The starting design is an 81-residue minibinder that lays two helices against a rhodanese-like domain-containing protein from Alteribacter.

Target: MLEILLVLTAATIAGRFLYRRYMPLFRVSCVSMDTLMTKKDARILDIRDYQTVHTAPVEGAVNIPMPYMYRQYMEAGTEPVYLVASDMVDVHLAARFLKKRGIQVKGFSIKNSTYVCRQQTQEV

Starting binder: SLLIKLLEIIREAFEIVVEEFKEKIKEYIEAIKEILEEAKKNPDKSPEEVEEEIFQILGLAKDYFFDRFVDVFFELLLKAQ

Modelled complex:
Amino acid sequence: MLEILLVLTAATIAGRFLYRRYMPLFRVSCVSMDTLMTKKDARILDIRDYQTVHTAPVEGAVNIPMPYMYRQYMEAGTEPVYLVASDMVDVHLAARFLKKRGIQVKGFSIKNSTYVCRQQTQEV
Amino acid sequence: SLLIKLLEIIREAFEIVVEEFKEKIKEYIEAIKEILEEAKKNPDKSPEEVEEEIFQILGLAKDYFFDRFVDVFFELLLKAQ
């Protein structure tokens, strides 16, 4: 009885994961900071906290820290955005927030190390 | 036993995230303080409107903590393998 429910739950989770994998353009991809700066088809939205951005700004970006997002997200407009974040947790939160409000998130960059995107999966 | 090992990993993950979150929570508290100061200076805002804004910020803080906890938990779990 309980095992059948657990299997159905696991199958549902697996199905959602496979759907996202077979739809690799689930519209939000990791890009390097250099690549992000070449993008002209979207606004750059920096979701890092005010102090971090003050010391290490991204040129041309609108800064809206994650706690301020629901009050200030309209400042990014309705245009598609690229996110600049300190970690993946904030990327996930911001992407969910903006997509629920009809704002396309095209990609993100994590300004935390020199090699964030295309991180080598464990190479055998 | 396996249960005891999992409970220790859960406890360790919680402690790590709580310590990290001490700095992160300051960003959310500052946003709440700004809402409260705006409400004092703008009588047009209803108490219900202010309450909703604060609950949205608290919801984001909760979501951050939970997602970070899950990340740390699995990092510790893989390390214990």
């Amino acid at each position: 009885m309980l095992e059948i429910l657990l299997v159905l739950t696991a199958a549902t989770i697996a199905g959602r994961f496979l759907y996202r994998r077979y739809m690799p353009l689930f519209r939000v991809s990791c890009v390097s900071m250099d690549t992000l700066m070449t993008k002209k088809d979207a606004r750059i939205l920096d979701i890092r906290d005010y102090q971090t951005v003050h010391t290490a700004p991204v040129e041309g970006a609108v800064n809206i820290p994650m706690p301020y997002m629901y009050r200030q997200y309209m400042e990014a407009g309705t245009e598609p955005v690229y996110l600049v974040a300190s970690d993946m947790v904030d990327v996930h939160l911001a992407a969910r927030f903006l997509k629920k409000r009809g704002i396309q998130v095209k990609g993100f960059s994590i300004k935390n190390s020199t090699y964030v995107c295309r991180q080598q999966t464990q190479e055998v | 036993s396996l249960l005891i090992k999992l409970l220790e990993i859960i406890r360790e993950a919680f402690e790590i995230v709580v310590e990290e979150f001490k700095e992160k929570i300051k960003e959310y508290i500052e946003a709440i303080k700004e809402i409260l100061e705006e409400a004092k200076k703008n009588p047009d805002k209803s108490p219900e409107e202010v309450e909703e804004e604060i609950f949205q910020i608290l919801g984001l803080a909760k979501d951050y903590f939970f997602d970070r906890f899950v990340d740390v938990f699995f990092e510790l779990l893989l390390k214990a393998q």

Every structure and binding effect here is computed, not measured. Residues belong to the binder unless labelled as the target's.

On helix 1, Tyr28 and Ala31 rest against target Pro67, flanked by salt bridges from Lys24 to target Asp90 and from Glu38 to target Arg71. On helix 2, Gln56, Leu60 and Tyr64 meet target Tyr70, Met66 and Val89, respectively.

## Mutant 1

Q: Does predicted binding get worse or better with Lys24→Arg and Ala31→Ile?

A: Worse, most likely. Arg24 keeps the bridge to target Asp90 and Ile31 reaches target Arg71, but Leu60 leaves target Met66. Extra bulk on helix 1 may shift the fit.

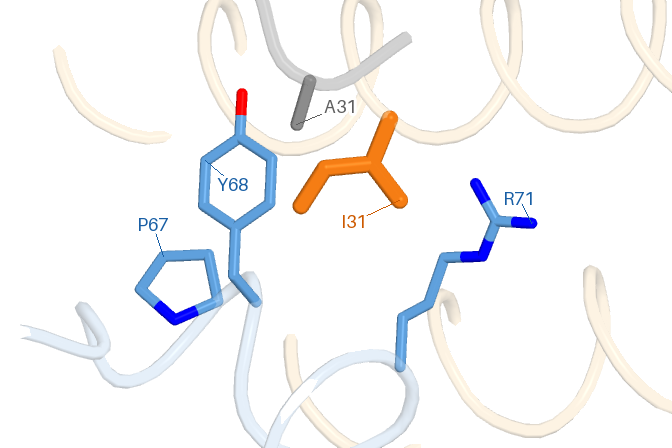
Ala31→Ile near target Pro67, Tyr68 and Arg71, with the old side chain gray, the new orange and target residues blue. Each close-up shows one of several predicted models, with close polar atoms joined by dashes; a bond that most other predictions lack is treated as absent in the text.

## Mutant 2

Q: Is computed binding lower or higher after Glu53→Leu and Asp67→Ser?

A: Neither; essentially the same. Both helix 2 positions start at the interface's fringe. Leu53 settles against target Arg71, while Ser67 only grazes target Val89.

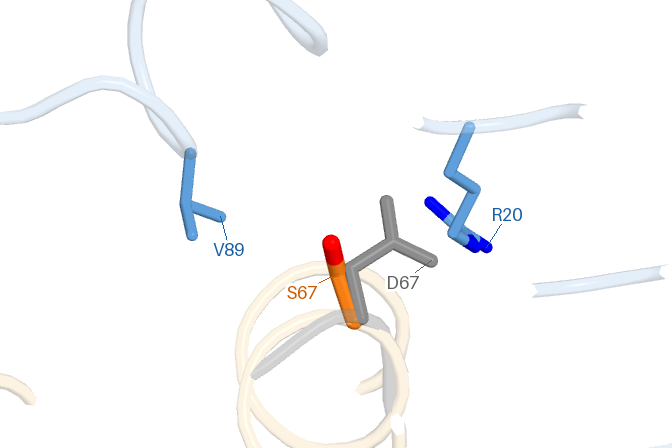
Asp67→Ser near target Arg20 and Val89, with the old binder overlaid on the new pose.

## Mutant 3

Q: What is the expected outcome of Tyr28→Met and Asp67→Ile?

A: Probably unchanged binding. Met28 still covers target Pro67, and Ile67 adds nonpolar contact with target Val89 and Leu93. Losing Glu34's hydrogen bond to target Tyr68 may offset that gain.

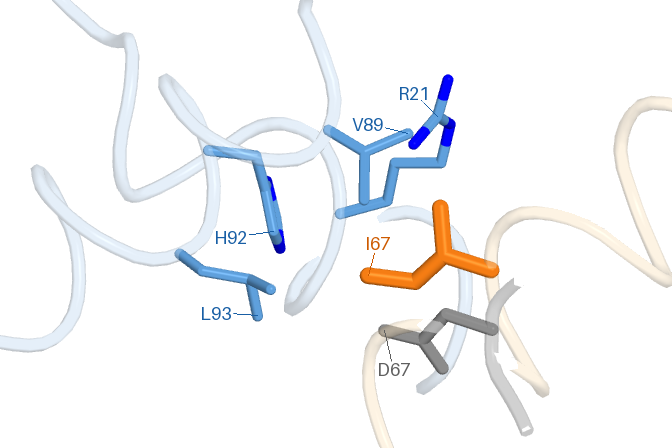
Asp67→Ile near target Val89, His92 and Leu93.

## Mutant 4

Q: Do Ala31→Lys, Glu38→Arg and Gln56→Met enhance predicted affinity over the best design so far?

A: No, it is greatly diminished. The binder cannot be placed reliably, so its new contacts are unknown. Arg38 plausibly repels target Arg71, which glutamate attracts.

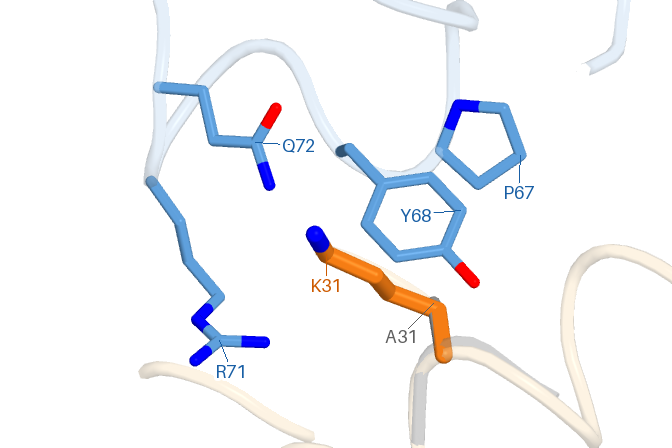
Ala31→Lys, overlaid on the earlier pose, near target Pro67, Tyr68 and Arg71.

## Mutant 5

Q: Are Glu27→Leu, Glu53→Lys and Arg68→Ile predicted to make the binder stickier?

A: No, about equally sticky. Leu27 touches target Asp49 without glutamate's like charge, yet no net benefit appears. The other two positions make little contact before or after.

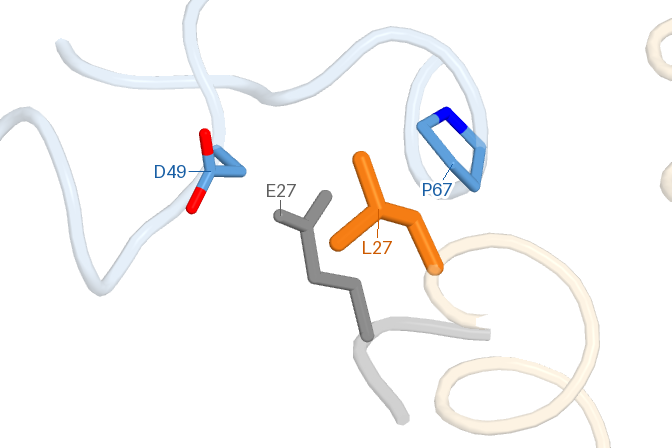
Glu27→Leu near target Asp49 and Pro67.

## Mutant 6

Q: Glu27→Arg, Tyr28→Gln and Tyr64→Arg: keep or toss?

A: Toss; predicted binding worsens sharply, and no dependable pose emerges. Replacing both rings with polar chains may sacrifice packing against target Pro67, Val89 and Leu93.

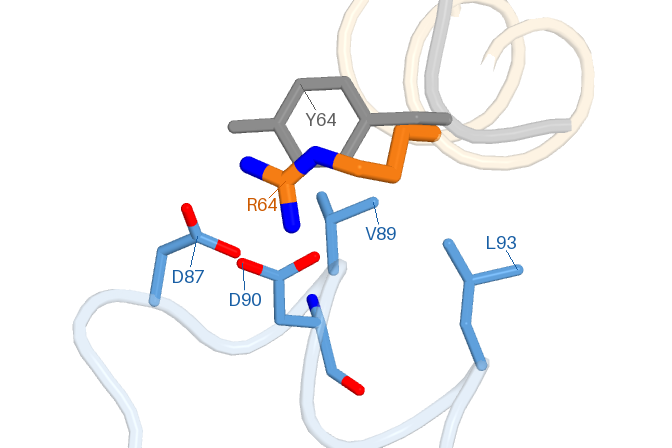
Tyr64→Arg, overlaid on the earlier pose, near target Asp87, Val89, Asp90 and Leu93.

## Mutant 7

Q: Does modelled binding get worse or better with Ala31→Leu, Glu38→Asp and Gln56→Tyr?

A: Much worse, most likely. Tyr56 gains packing and a hydrogen bond to target Met66's backbone, but the shorter Asp38 no longer reaches target Arg71, and Lys24 parts from target Asp90. The lost salt bridges may outweigh the gains.

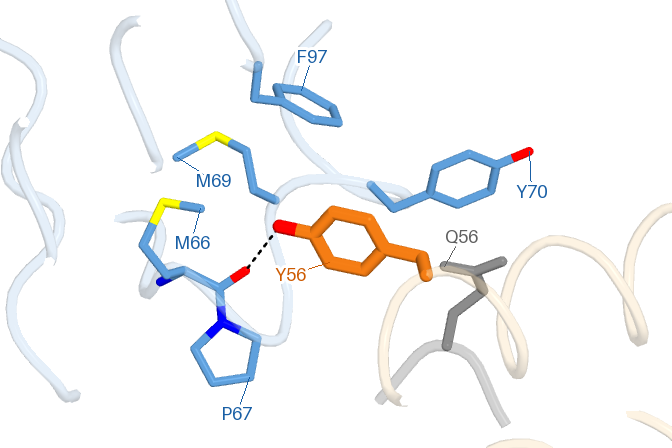
Gln56→Tyr near target Met66, Pro67, Tyr70 and Phe97.

## Mutant 8

Q: Is predicted binding lower or higher after Glu34→Ile, Asp63→Glu and Tyr64→Trp?

A: Higher, so this replaces the start as the best design so far. Whereas Asp63 just brushes target Leu93, the longer Glu63 bridges to target Arg96. Trp64 keeps a ring against target Val89 and Leu93. Together they may compensate for lost hydrogen bonds to target Tyr68 and Asp87.

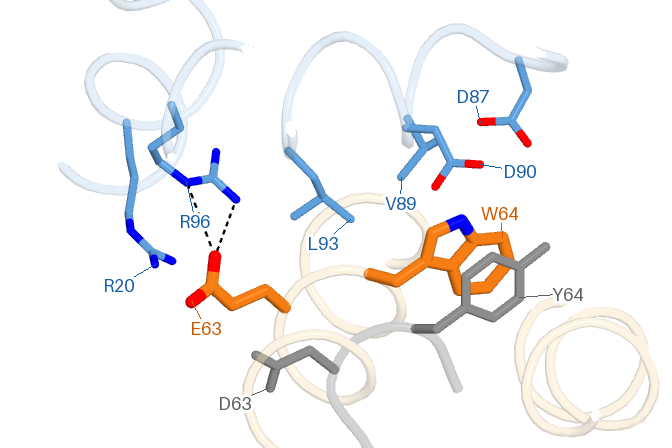
Tyr64→Trp and Asp63→Glu near target Val89, Leu93 and Arg96.

## Mutant 9

Q: What is the expected outcome of Glu27→Pro, Ile57→Thr and Leu60→Phe?

A: Probably improved binding, and all three carry forward. Leu60 touches target Met66 and Pro67; Phe60 spreads across target Met66, Met69, Tyr70 and Phe97, perhaps filling that hydrophobic patch better. Pro27 removes a like charge beside target Asp49, while Thr57 stays peripheral.

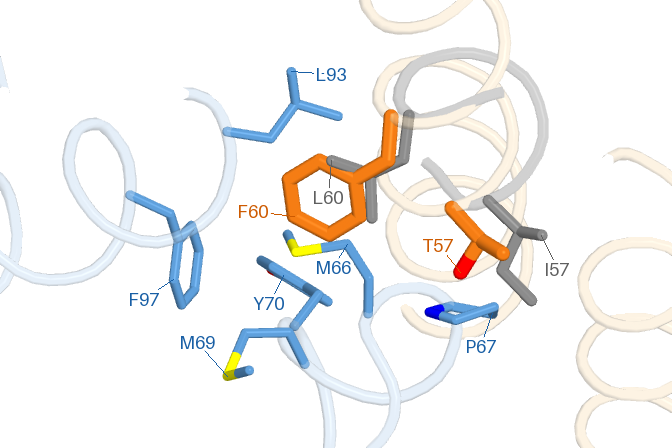
Leu60→Phe and Ile57→Thr near target Met66, Pro67, Met69, Tyr70 and Phe97.

## Mutant 10

Q: Do Tyr28→Glu, Glu38→Phe and Glu53→Gln enhance computed affinity over the best design so far?

A: No, it falls steeply. Glu38 and Glu53 both pair with target Arg71, and their neutral replacements lose those salt bridges. Glu28 also sets a charge against nonpolar target Pro67, possibly a further cost.

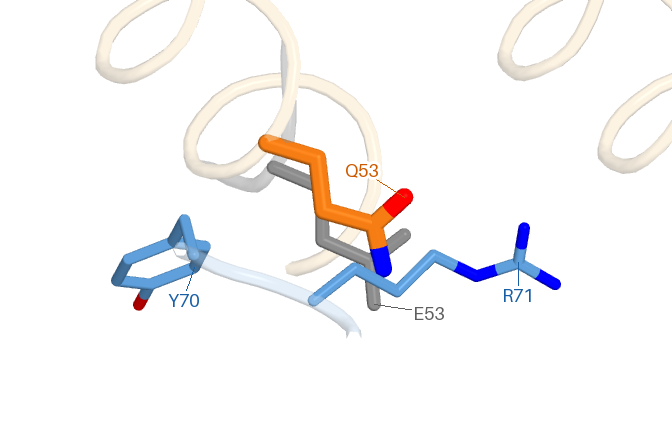
Glu53→Gln near target Tyr70 and Arg71.

## Mutant 11

Q: Are Glu30→Asp, Phe60→Trp and Asp67→Ala expected to make the binder stickier?

A: No, less sticky. Trp60 touches more of the hydrophobic patch, and position 30 stays marginal. Ala67, however, gives up the bridges Asp67 now makes to target Arg20 and Arg96. Either that loss or tryptophan's bulk could be responsible.

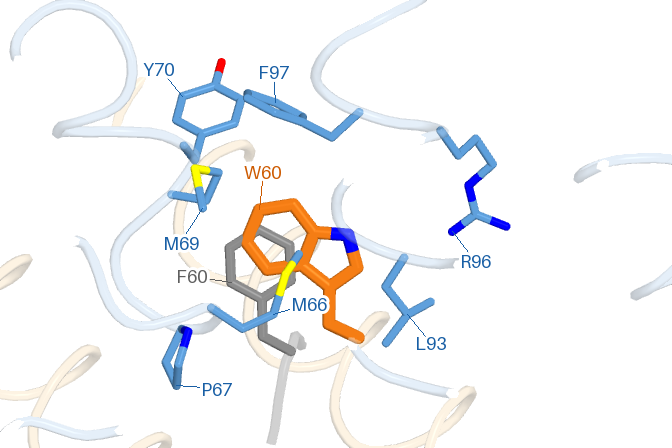
Phe60→Trp near target Met66, Met69, Tyr70, Leu93 and Phe97.

## Mutant 12

Q: Lys24→Glu, Gln56→Glu and Arg68→Glu: keep or toss?

A: Toss; computed binding is far worse, and the binder's placement is uncertain. Lys24 pairs with target Asp87 and Asp90, so reversing its charge probably turns attraction into repulsion.

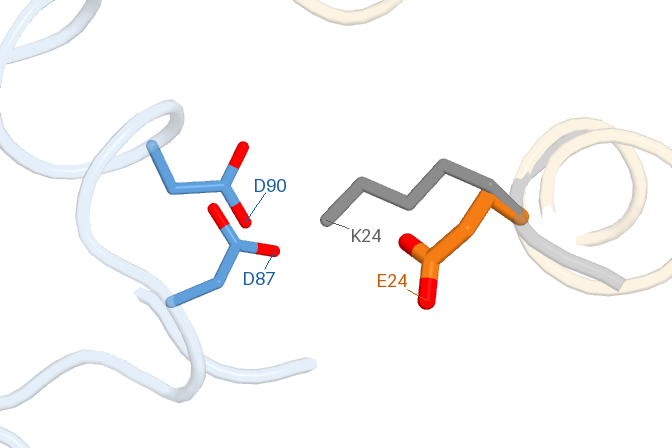
Lys24→Glu, overlaid on the earlier pose, near target Asp87 and Asp90.

## Mutant 13

Q: Does predicted binding get worse or better with Glu53→Asp, Phe66→Tyr and Arg68→Tyr?

A: Most likely neither. Asp53 still touches target Arg71 but loses the salt bridge, suggesting that this one is dispensable. Tyr68 keeps contact with target Val89, and position 66 remains unengaged.

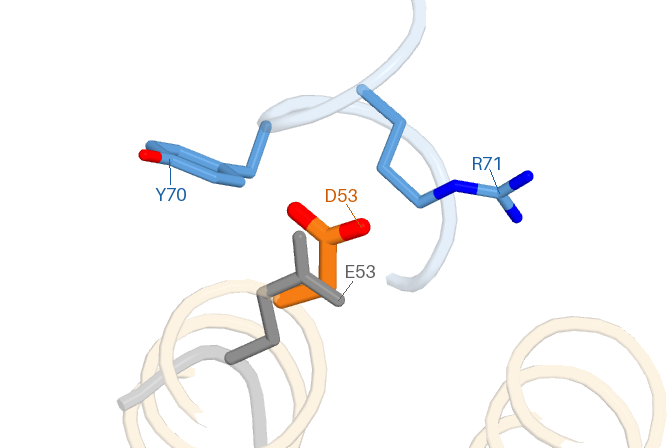
Glu53→Asp near target Tyr70 and Arg71.

## Mutant 14

Q: Is modelled binding lower or higher after Ile34→Asp and Asp67→Glu?

A: Higher, and both mutations are kept. Asp34 adds a hydrogen bond to target Tyr68 that isoleucine's side chain cannot make. Glu67 bridges to target Arg21 instead of target Arg20, retains target Arg96, and lies against target Phe17 and Val89. Either mutation may drive the gain.

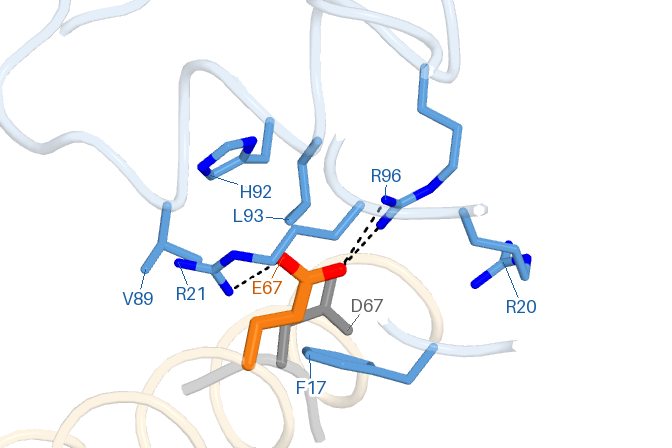
Asp67→Glu near target Phe17, Arg20, Arg21, Val89 and Arg96.

## Mutant 15

Q: What is the expected outcome of Glu12→Lys and Val50→Thr?

A: Probably unchanged binding. The positions lie one on each helix, and neither holds a lasting contact with the target before or after.

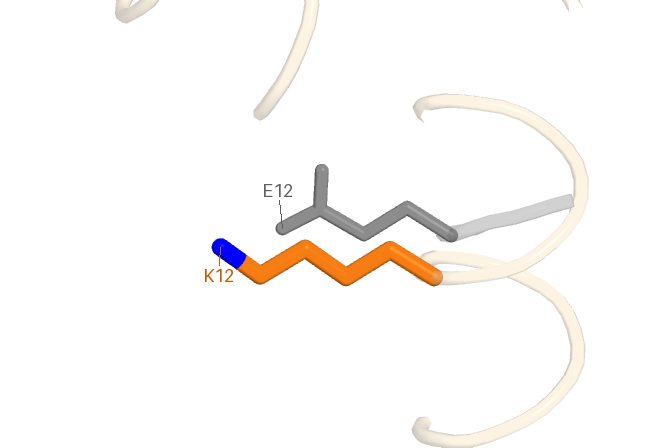
Glu12→Lys, with no target residue close enough to draw.

## Mutant 16

Q: Do Glu38→Gln, Phe60→Trp and Trp64→Ile enhance predicted affinity over the best design so far?

A: No, it is much diminished. Trp60 and Ile64 both gain contact with target Leu93, but neutral Gln38 loses the bridge to target Arg71, and Glu67 parts from target Arg21. Added packing apparently does not make up for this.

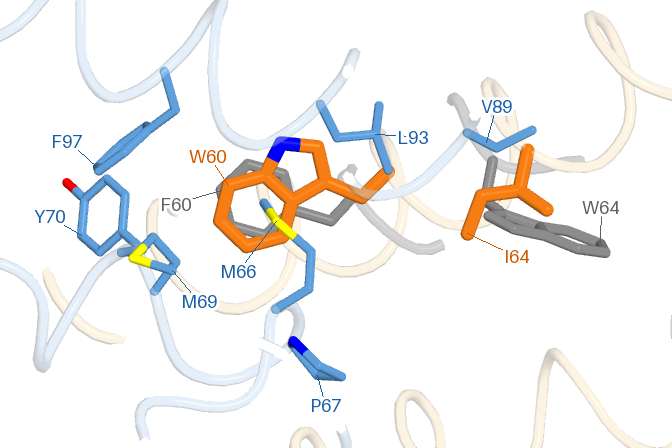
Phe60→Trp and Trp64→Ile near target Met66, Val89, Leu93 and Phe97.

## What the target wants

The best design overall is mutant 14, which inherits the mutations of mutants 8 and 9 and is predicted to bind far better than the start.

Final binder: SLLIKLLEIIREAFEIVVEEFKEKIKPYIEAIKDILEEAKKNPDKSPEEVEEEIFQTLGFAKEWFFERFVDVFFELLLKAQ

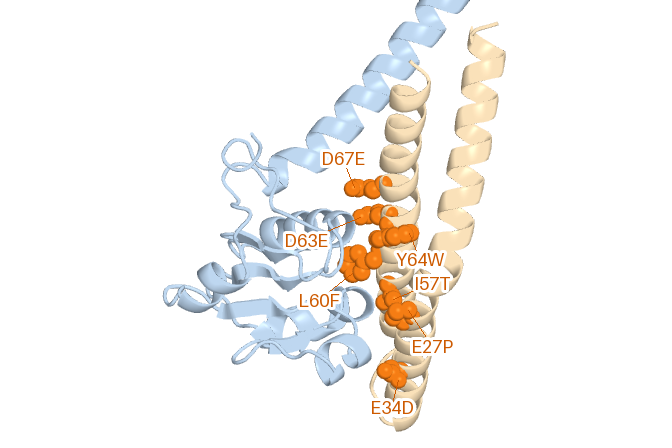
The final complex, with the target pale blue, the binder pale orange and side chains that differ from the start as orange spheres.

No mutation is tested alone, so individual roles are inferred. The predictions favor a hydrophobic center: Phe60 against target Met66, Met69, Tyr70 and Phe97, Trp64 against target Val89, and Tyr28 with a small Ala31 over target Pro67.

Around it, they favor complementary charges: Lys24 for target Asp87 and Asp90, Glu38 for target Arg71, Glu63 for target Arg96, and Glu67 for target Arg21 and Arg96. Asp34 hydrogen-bonds to target Tyr68, Gln56 rests on target Tyr70, and uncharged Pro27 sits by target Asp49.

The predictions argue against replacing Lys24, Glu38 or Gln56, enlarging Ala31, or putting tryptophan at position 60, since every mutant that does so fares worse. They also discourage gaining packing at the expense of these salt bridges.